Scientist: A tryptophan on a strand, with a leucine and several acidic residues nearby, marks this site on a DUF5615 domain-containing protein from Microcystis.

The target sequence is: MTQTEEPDTEIFQVAKAQRAILMTKDSDFVDLVERLGSPPQIIWLTCGNTSNARLREILSETLPRALELLAAGETLVEISGD

The starting nanobody is: QVQLVESGGGLVQAGGSLRLSCAASGFTIRIHRLYWYRQAPGKEREWVAAISSFRGTTEYADSVKGRFTISRDNAKNTVYLQMNSLKPEDTAVYYCYVPRIRDYWGQGTQVTVSA

Computed backbone of the complex, before any changes:
């Protein structure tokens, strides 16, 4: 790893090596997975600027279904909170 | 808000072809796997075809392999089903489907194949 790479690229490569699910609000990871492929799989949070308490509520309601979709083979699942 | 609208169904003779379209609004299809399902009268809704996000990898039910082709045009936010060599057994209402946190189904388009 060198200082010439973007931080998002570094995070992506670590997540790829670990075959991780990467949860992020950052759309750069959507572009990275489109270009470089899975793994990692992505949970993309588009629920906007929310409190930590509100985010926990959204995730408690939506994460089980999101994990089902990823297990079924989805590369990316969007959680919008609506 | 989120909406899927199928079109292109109709009445066709056996051996004929139809091209179905499913226009999406309220979201972009780019990141989603997309599906076609169908339901014949008195039967359960059954899977027909799927196309992955990004790479566009396709899968088909055995009953339609070699005859049907699913495709997507992300710029038009639309998924298609090209149906060739149609048989009376293909008669059904055809639905497009996107699996999200809340599943979305289109309203369906009727395909009728006469002998």
């Amino acid at each position: 790893m060198t200082q010439t790479e973007e931080p998002d690229t570094e995070i992506f490569q670590v997540a790829k090596a670990q075959r991780a699910i990467l949860m992020t609000k950052d759309s750069d990871f959507v572009d990275l997975v489109e270009r470089l492929g899975s793994p990692p799989q992505i949970i993309w949070l588009t629920c906007g600027n929310t409190s930590n308490a509100r985010l926990r509520e959204i995730l408690s309601e939506t994460l089980p279904r999101a994990l089902e979709l990823l297990a079924a083979g989805e590369t990316l699942v969007e959680i919008s909170g609506d | 808000q989120v909406q899927l609208v199928e079109s292109g169904g109709g009445l066709v003779q056996a051996g004929g072809s139809l091209r179905l379209s499913c226009a999406a609004s309220g979201f972009t299809i780019r990141i989603h796997r997309l599906y076609w399902y169908r339901q014949a009268p008195g039967k359960e809704r059954e899977w027909v075809a799927a196309i992955s996000s990004f790479r566009g990898t396709t899968e088909y039910a055995d009953s339609v392999k070699g005859r049907f082709t699913i495709s997507r045009d992300n710029a038009k936010n639309t998924v298609y089903l090209q149906m060739n060599s149609l048989k009376p057994e293909d008669t059904a209402v055809y639905y497009c489907y996107v699996p999200r946190i809340r599943d979305y189904w289109g309203q369906g388009t009727q395909v009728t194949v006469s002998a």

How does it sit?

Colleague: Every structure and binding effect here is computed, not measured. Numbering runs sequentially along each chain, not by an antibody scheme. In CDR1, the nanobody's Arg30 forms salt bridges with target Asp31 and Glu34, and its Ile31 lies against target Trp44 and Leu76. In CDR2, Phe54 covers target Val33, Glu34 and Thr75. CDR3 meets the helix bearing target Arg65 and the strand bearing Glu78.

Scientist: Take that as the template. P99R replaces a CDR3 proline that grazes target Arg65, Leu69 and Glu74. Would this mutant outcompete it?

Colleague: Yes, the prediction is that it would, so it becomes the template. Arg99 rests against target Leu69, and the binder's Phe54 picks up target Val30. Arginine's long stem probably suits the leucine, while its charge suits the acidic neighborhood.

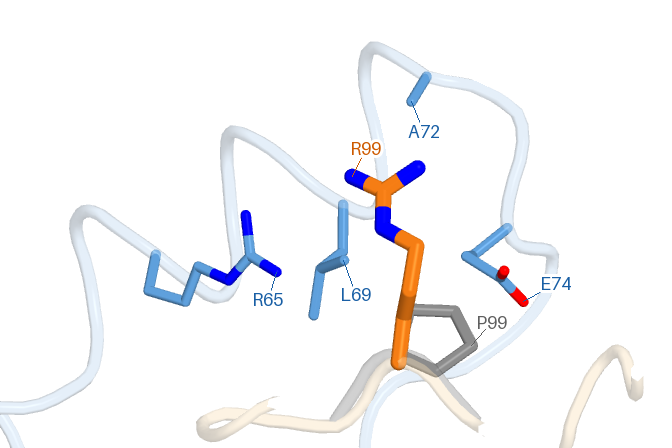
P99R near target Arg65, Leu69 and Glu74, with the old side chain gray, the new one orange and target residues blue. The close-ups each come from a single predicted structure, whose polar contacts are dashed; the text goes by what most predictions agree on, which may be fewer bonds.

Scientist: In R55Y/I101E, CDR2's Arg55 brushes target Leu36 and Gly37, while CDR3's Ile101 nestles against target Thr62, Arg65 and Ala66. Is predicted binding impaired?

Colleague: Yes, severely. No reliable binding arrangement emerges. Burying glutamate against a helix face could be costly, but the tyrosine may also contribute.

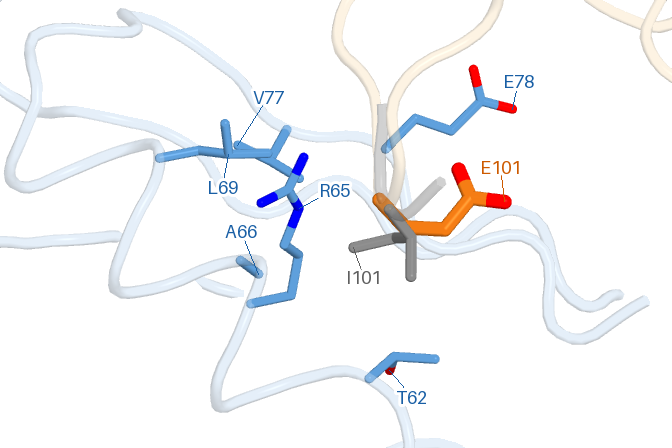
I101E beside target Thr62, Arg65 and Ala66.

Scientist: I31P/S53H changes Ile31, which touches target Trp44, Leu76 and Glu78, and CDR2's Ser53, which skims target Thr75. Is binding gained or reduced?

Colleague: Neither; it is predicted to be about unchanged, and the template stays. Pro31 meets target Val30 and Leu76, and His53 hydrogen-bonds to target Thr75. The binder's Thr28, His32 and Ile101 add contacts, but its Phe54 leaves target Thr75 and its Asp103 loses a salt bridge to target Arg65. Gains and losses seem to cancel.

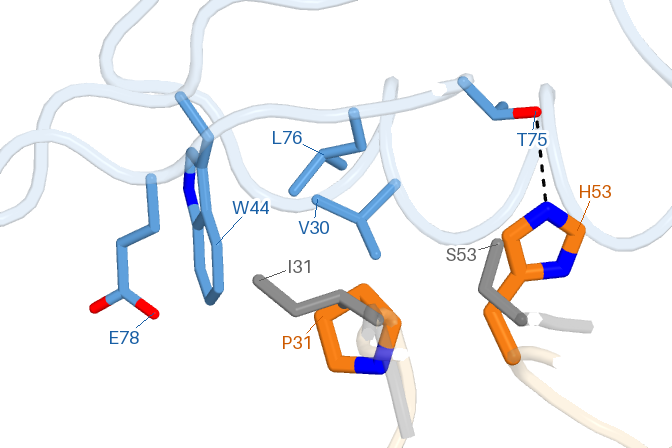
I31P/S53H among target Val30, Trp44, Thr75 and Leu76.

Scientist: With R33S/F54H, CDR1's Arg33 only just reaches target Glu74, and Phe54 spans target Val30, Val33, Glu34, Thr75 and Leu76. Would this beat the template?

Colleague: No, it would be expected to lose badly, with no convincing placement on the target. It removes a positive charge near an acid and puts a polar ring on a partly greasy patch; either could matter.

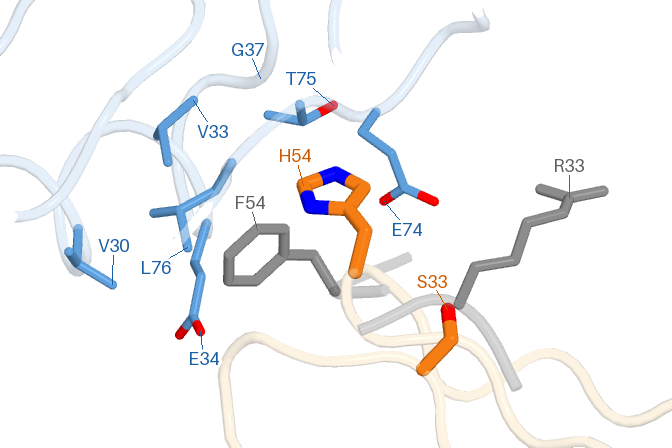
R33S/F54H near target Val30, Val33, Glu34 and Glu74.

Scientist: R30F replaces the arginine paired with target Asp31 and Glu34. Does binding suffer?

Colleague: Yes, heavily, in the prediction. The mutant finds no dependable fit. A phenyl ring cannot balance those carboxylates, which likely explains it.

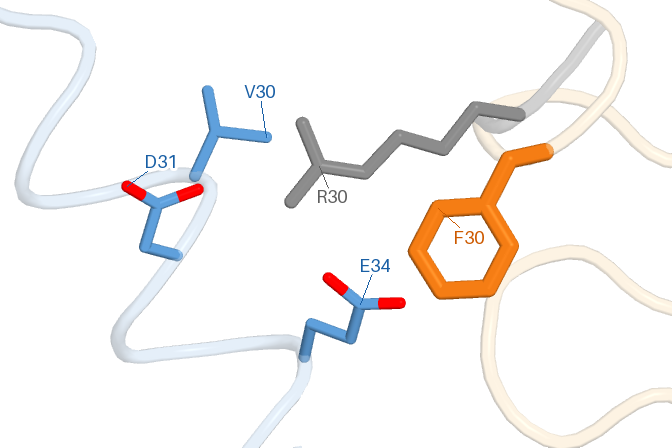
R30F, laid onto the template's pose, beside target Asp31 and Glu34.

Scientist: F54L swaps the ring lying across target Val30, Val33, Glu34, Thr75 and Leu76 for leucine. Gain or reduction?

Colleague: A large predicted reduction, leaving the binding position uncertain. Leucine is hydrophobic too, but smaller, and may cover too little with the neighboring loops as they stand.

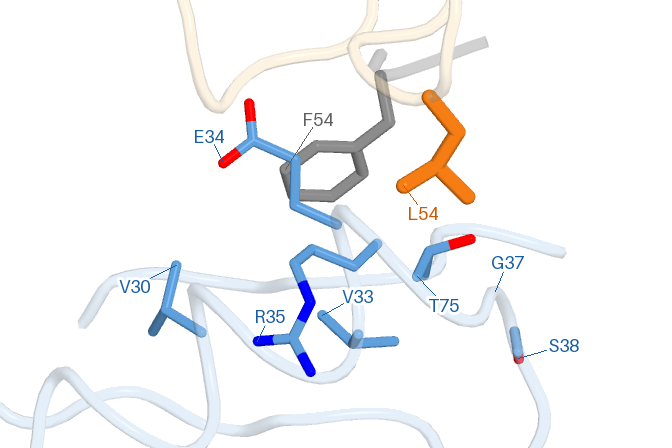
F54L near target Val30, Val33, Glu34 and Thr75.

Scientist: R99K changes the arginine resting on target Leu69. Would lysine outcompete it?

Colleague: No, it is predicted to lose. Lys99 still touches target Leu69 and adds Arg65. The charge is conserved, so arginine's reach or its broad hydrogen-bonding tip may be what counts.

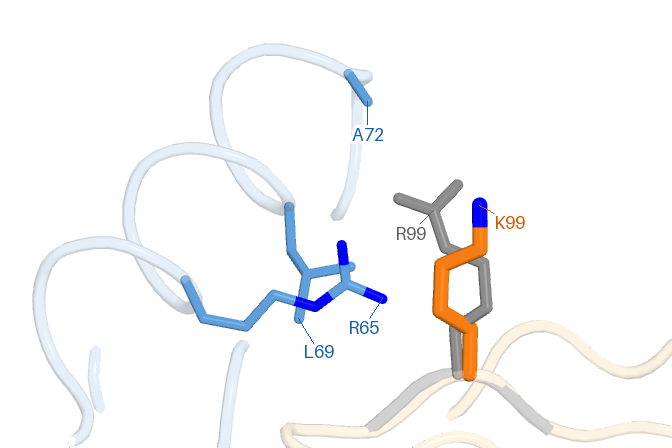
R99K beside target Arg65, Leu69 and Ala72.

Scientist: R30V/S53L edits Arg30, the partner of target Asp31 and Glu34, and Ser53, at the edge of target Thr75. Is binding impaired?

Colleague: Yes, the modelled loss is large, with no trustworthy complex. That fits the salt bridges mattering, as R30F suggests, although the leucine's share is unknown.

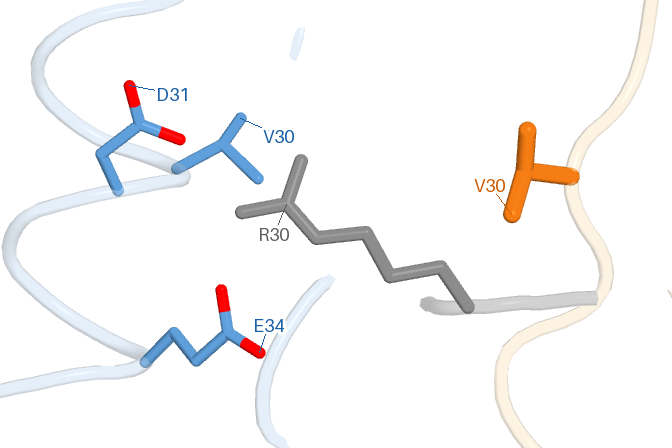
R30V, laid onto the template's pose, near target Val30, Asp31 and Glu34.

Scientist: R33Y replaces the arginine in faint contact with target Glu74. Is binding gained or reduced?

Colleague: Reduced, by prediction. Tyr33 does lie against target Glu74, but closer contact apparently fails to make up for the positive charge lost beside that acid.

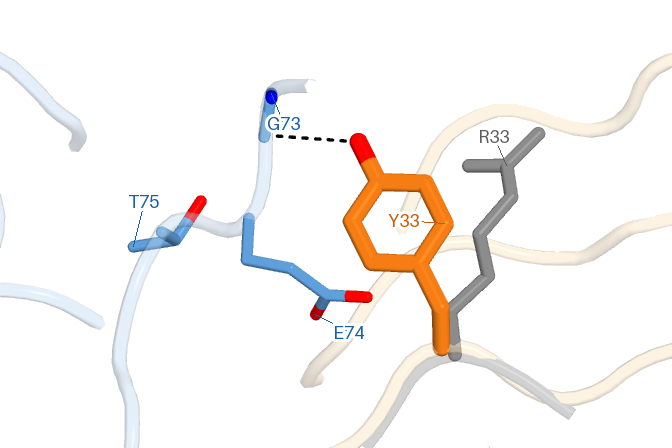
R33Y beside target Gly73, Glu74 and Thr75.

Scientist: R33Y/I101L combines that edit near target Glu74 with one at the isoleucine on target Thr62, Arg65 and Ala66. Would it outdo the template?

Colleague: No, it is expected to fall far behind, without a well-defined fit. The drop exceeds that of R33Y alone, suggesting that Leu101 adds a cost.

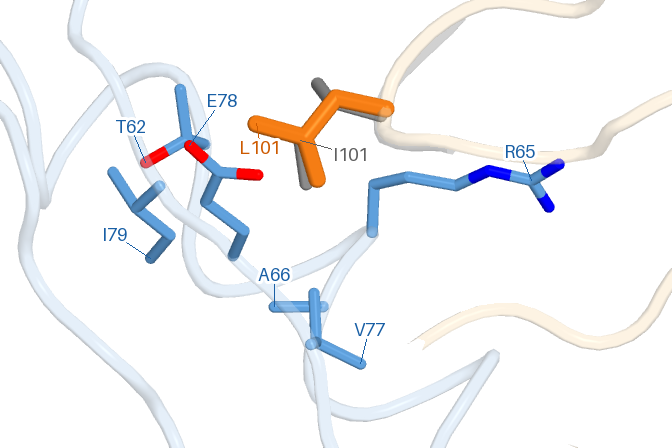
I101L near target Thr62, Arg65, Ala66 and Ile79.

Scientist: F54L/R102L edits the ring on the patch around target Val33 and Glu34, plus a CDR3 arginine that grazes target Asp82. Is binding harmed?

Colleague: Yes, predicted binding falls steeply, and no clear placement remains. F54L does that alone in this template, so we learn only that Leu102 does not rescue it.

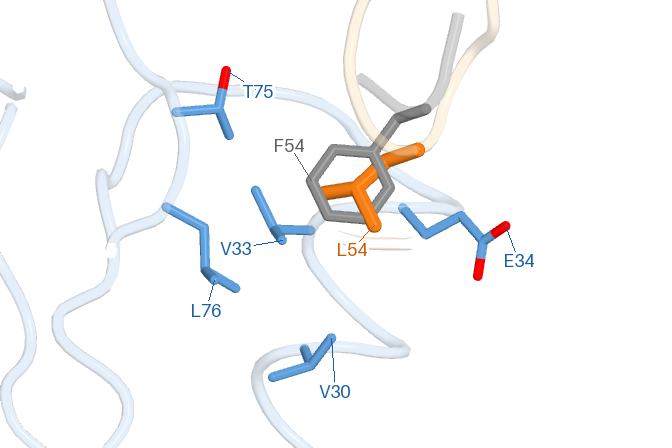
F54L among target Val30, Val33, Glu34 and Leu76.

Scientist: In R100Y/D103Y, both old CDR3 residues form salt bridges, Arg100 with target Glu78 and Asp103 with target Arg65. Is binding gained or reduced?

Colleague: Greatly reduced in the prediction, with no credible arrangement. Tyrosines add bulk and cannot supply either charge, a likely cause, though the two edits cannot be separated.

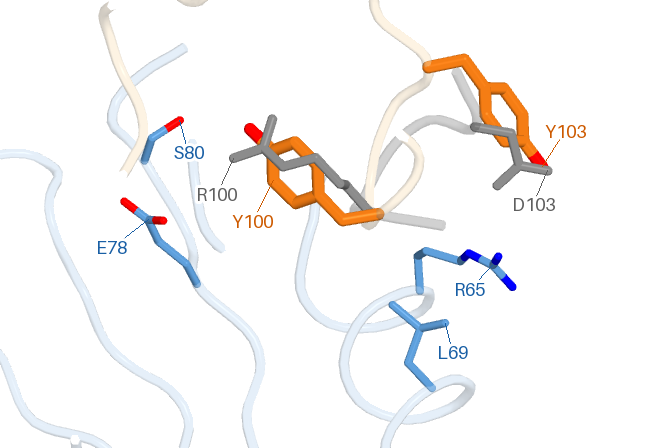
R100Y/D103Y near target Arg65 and Glu78.

Scientist: I101L by itself changes the isoleucine against target Thr62, Arg65 and Ala66. Would it outcompete the template?

Colleague: No, it is predicted to lose by a wide margin, and its position becomes uncertain. Leucine matches isoleucine in size and greasiness but branches farther from the backbone, so this spot seems to select for shape.

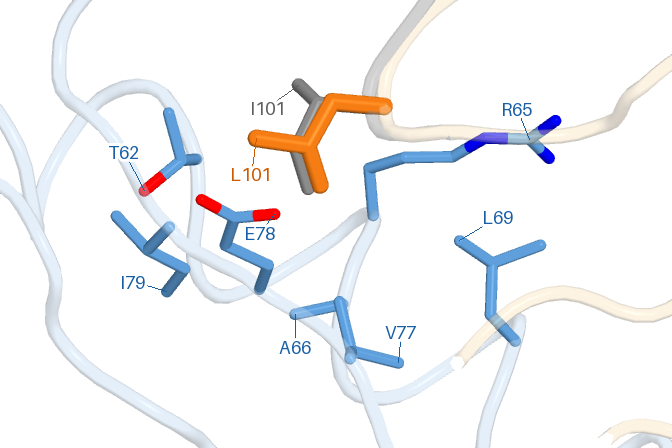
I101L beside target Thr62, Arg65 and Ala66.

Scientist: R33Y/R99L replaces the arginines near target Glu74 and on target Leu69. Is binding impaired?

Colleague: Yes, the computed loss is severe, with no reliable fit. It exceeds that of R33Y alone, so a merely greasy residue at binder position 99 seems insufficient. Losing both positive charges near target Glu74 may be too much.

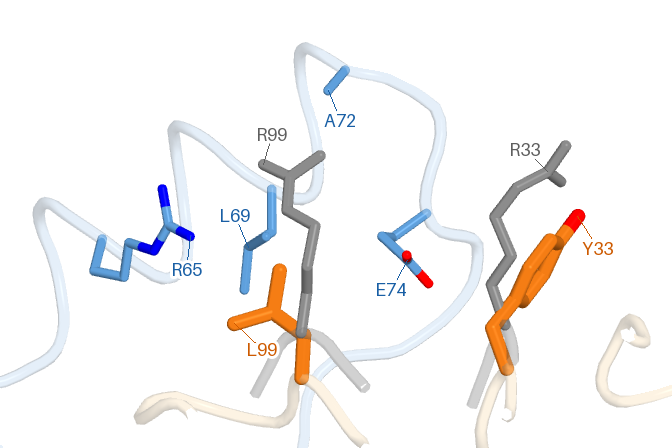
R33Y/R99L near target Arg65, Leu69 and Glu74.

Scientist: I101N/D103S changes Ile101, on target Thr62, Arg65 and Ala66, and Asp103, paired with that same Arg65. Gain or reduction?

Colleague: A steep predicted reduction, without a convincing complex. Giving up both hydrophobic packing and a salt bridge probably loosens CDR3 from the helix.

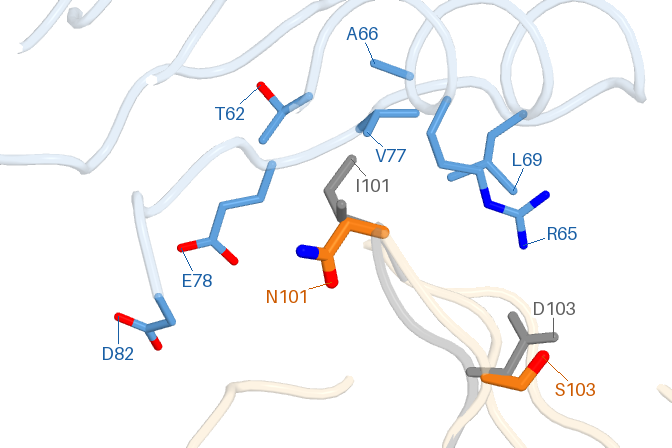
I101N/D103S, laid onto the template's pose, near target Thr62, Arg65 and Ala66.

Scientist: I31T/F54L edits Ile31, on target Trp44, Leu76 and Glu78, and Phe54, on target Val30, Val33, Glu34, Thr75 and Leu76. Would this mutant beat the template?

Colleague: Yes, it is predicted to, and it becomes the new template. Thr31 keeps target Trp44, Leu54 keeps target Glu34, and the binder's His32 now touches target Glu78. The contacts do not explain the gain, since the edited residues touch less. Leu54 evidently depends on context: both old residues meet target Leu76, and shrinking them together may let the loops settle differently. Without I31T alone, its own effect is unknown.

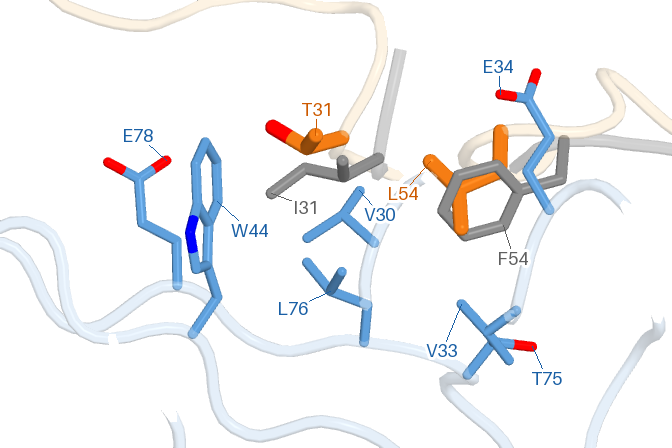
I31T/F54L among target Glu34, Trp44, Leu76 and Glu78.

Scientist: L54V/D103W changes Leu54, against target Glu34, and Asp103, bridged to target Arg65. Is binding impaired?

Colleague: Yes, strongly, according to the prediction, and no dependable placement is found. Valine may be too short, or bulky tryptophan a poor substitute for the charged aspartate.

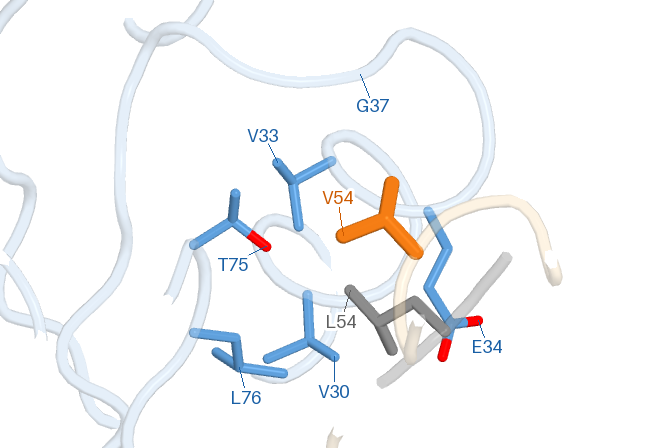
L54V near target Val30, Val33, Glu34 and Leu76.

Scientist: T28S/S52A changes Thr28 in CDR1 and Ser52 in CDR2, neither in steady contact with the target. Is binding gained or reduced?

Colleague: Gained, in the prediction, and both edits are kept. The new residues make no steady contact either, but the binder's Thr31 and Leu54 now both reach target Leu76. The effect is probably indirect, through loop shape, and neither edit can take sole credit.

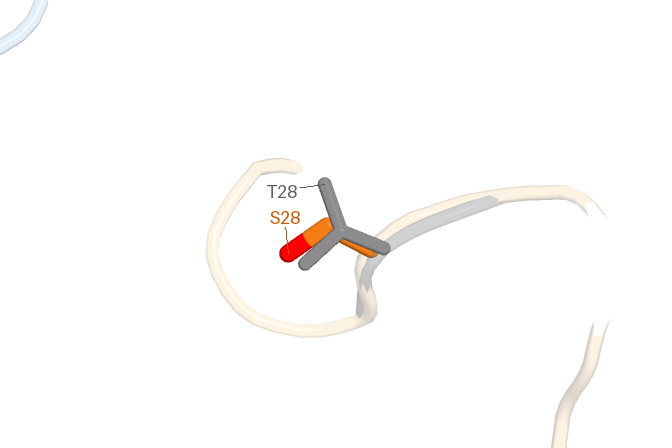
T28S, with no target residue close enough to be drawn.

Scientist: Which design comes out best overall?

Colleague: That one, carrying T28S/I31T/S52A/F54L/P99R. It is predicted to bind far better than the start, with a confidently modelled interface.

Its sequence is: QVQLVESGGGLVQAGGSLRLSCAASGFSIRTHRLYWYRQAPGKEREWVAAIASLRGTTEYADSVKGRFTISRDNAKNTVYLQMNSLKPEDTAVYYCYVRRIRDYWGQGTQVTVSA

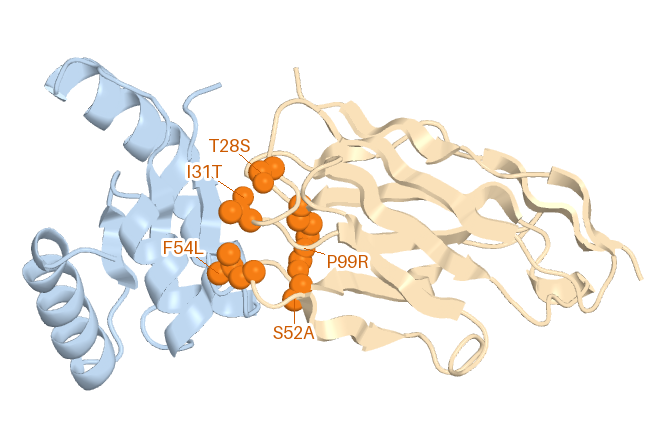
The final complex, with the target pale blue, the binder pale orange and side chains that differ from the start as orange spheres.

Scientist: So what does this target want from a binder?

Colleague: The predictions favor arginines facing its acids. In the final model, the binder's Arg30 pairs with target Asp31 and Glu34, its Arg33 and Arg99 with target Glu74, and its Arg100 with target Glu78. The binder's Asp103 answers target Arg65, and its Arg55 hydrogen-bonds to the backbone of target Glu34 and Arg35. The evidence is firmest for binder positions 30, 33 and 99, where single edits isolate the effect.

They also favor closely fitted packing: isoleucine at binder position 101 against target Thr62, Arg65 and Ala66, and Thr31 together with Leu54 over target Trp44, Leu76 and Glu34, supported by small residues at binder positions 28 and 52.

They argue against trading charged partners for aromatic or greasy side chains, and against assuming that similar residues are interchangeable. Lysine at binder position 99 and leucine at 101 both lower predicted binding, and leucine at 54 is favored only alongside Thr31.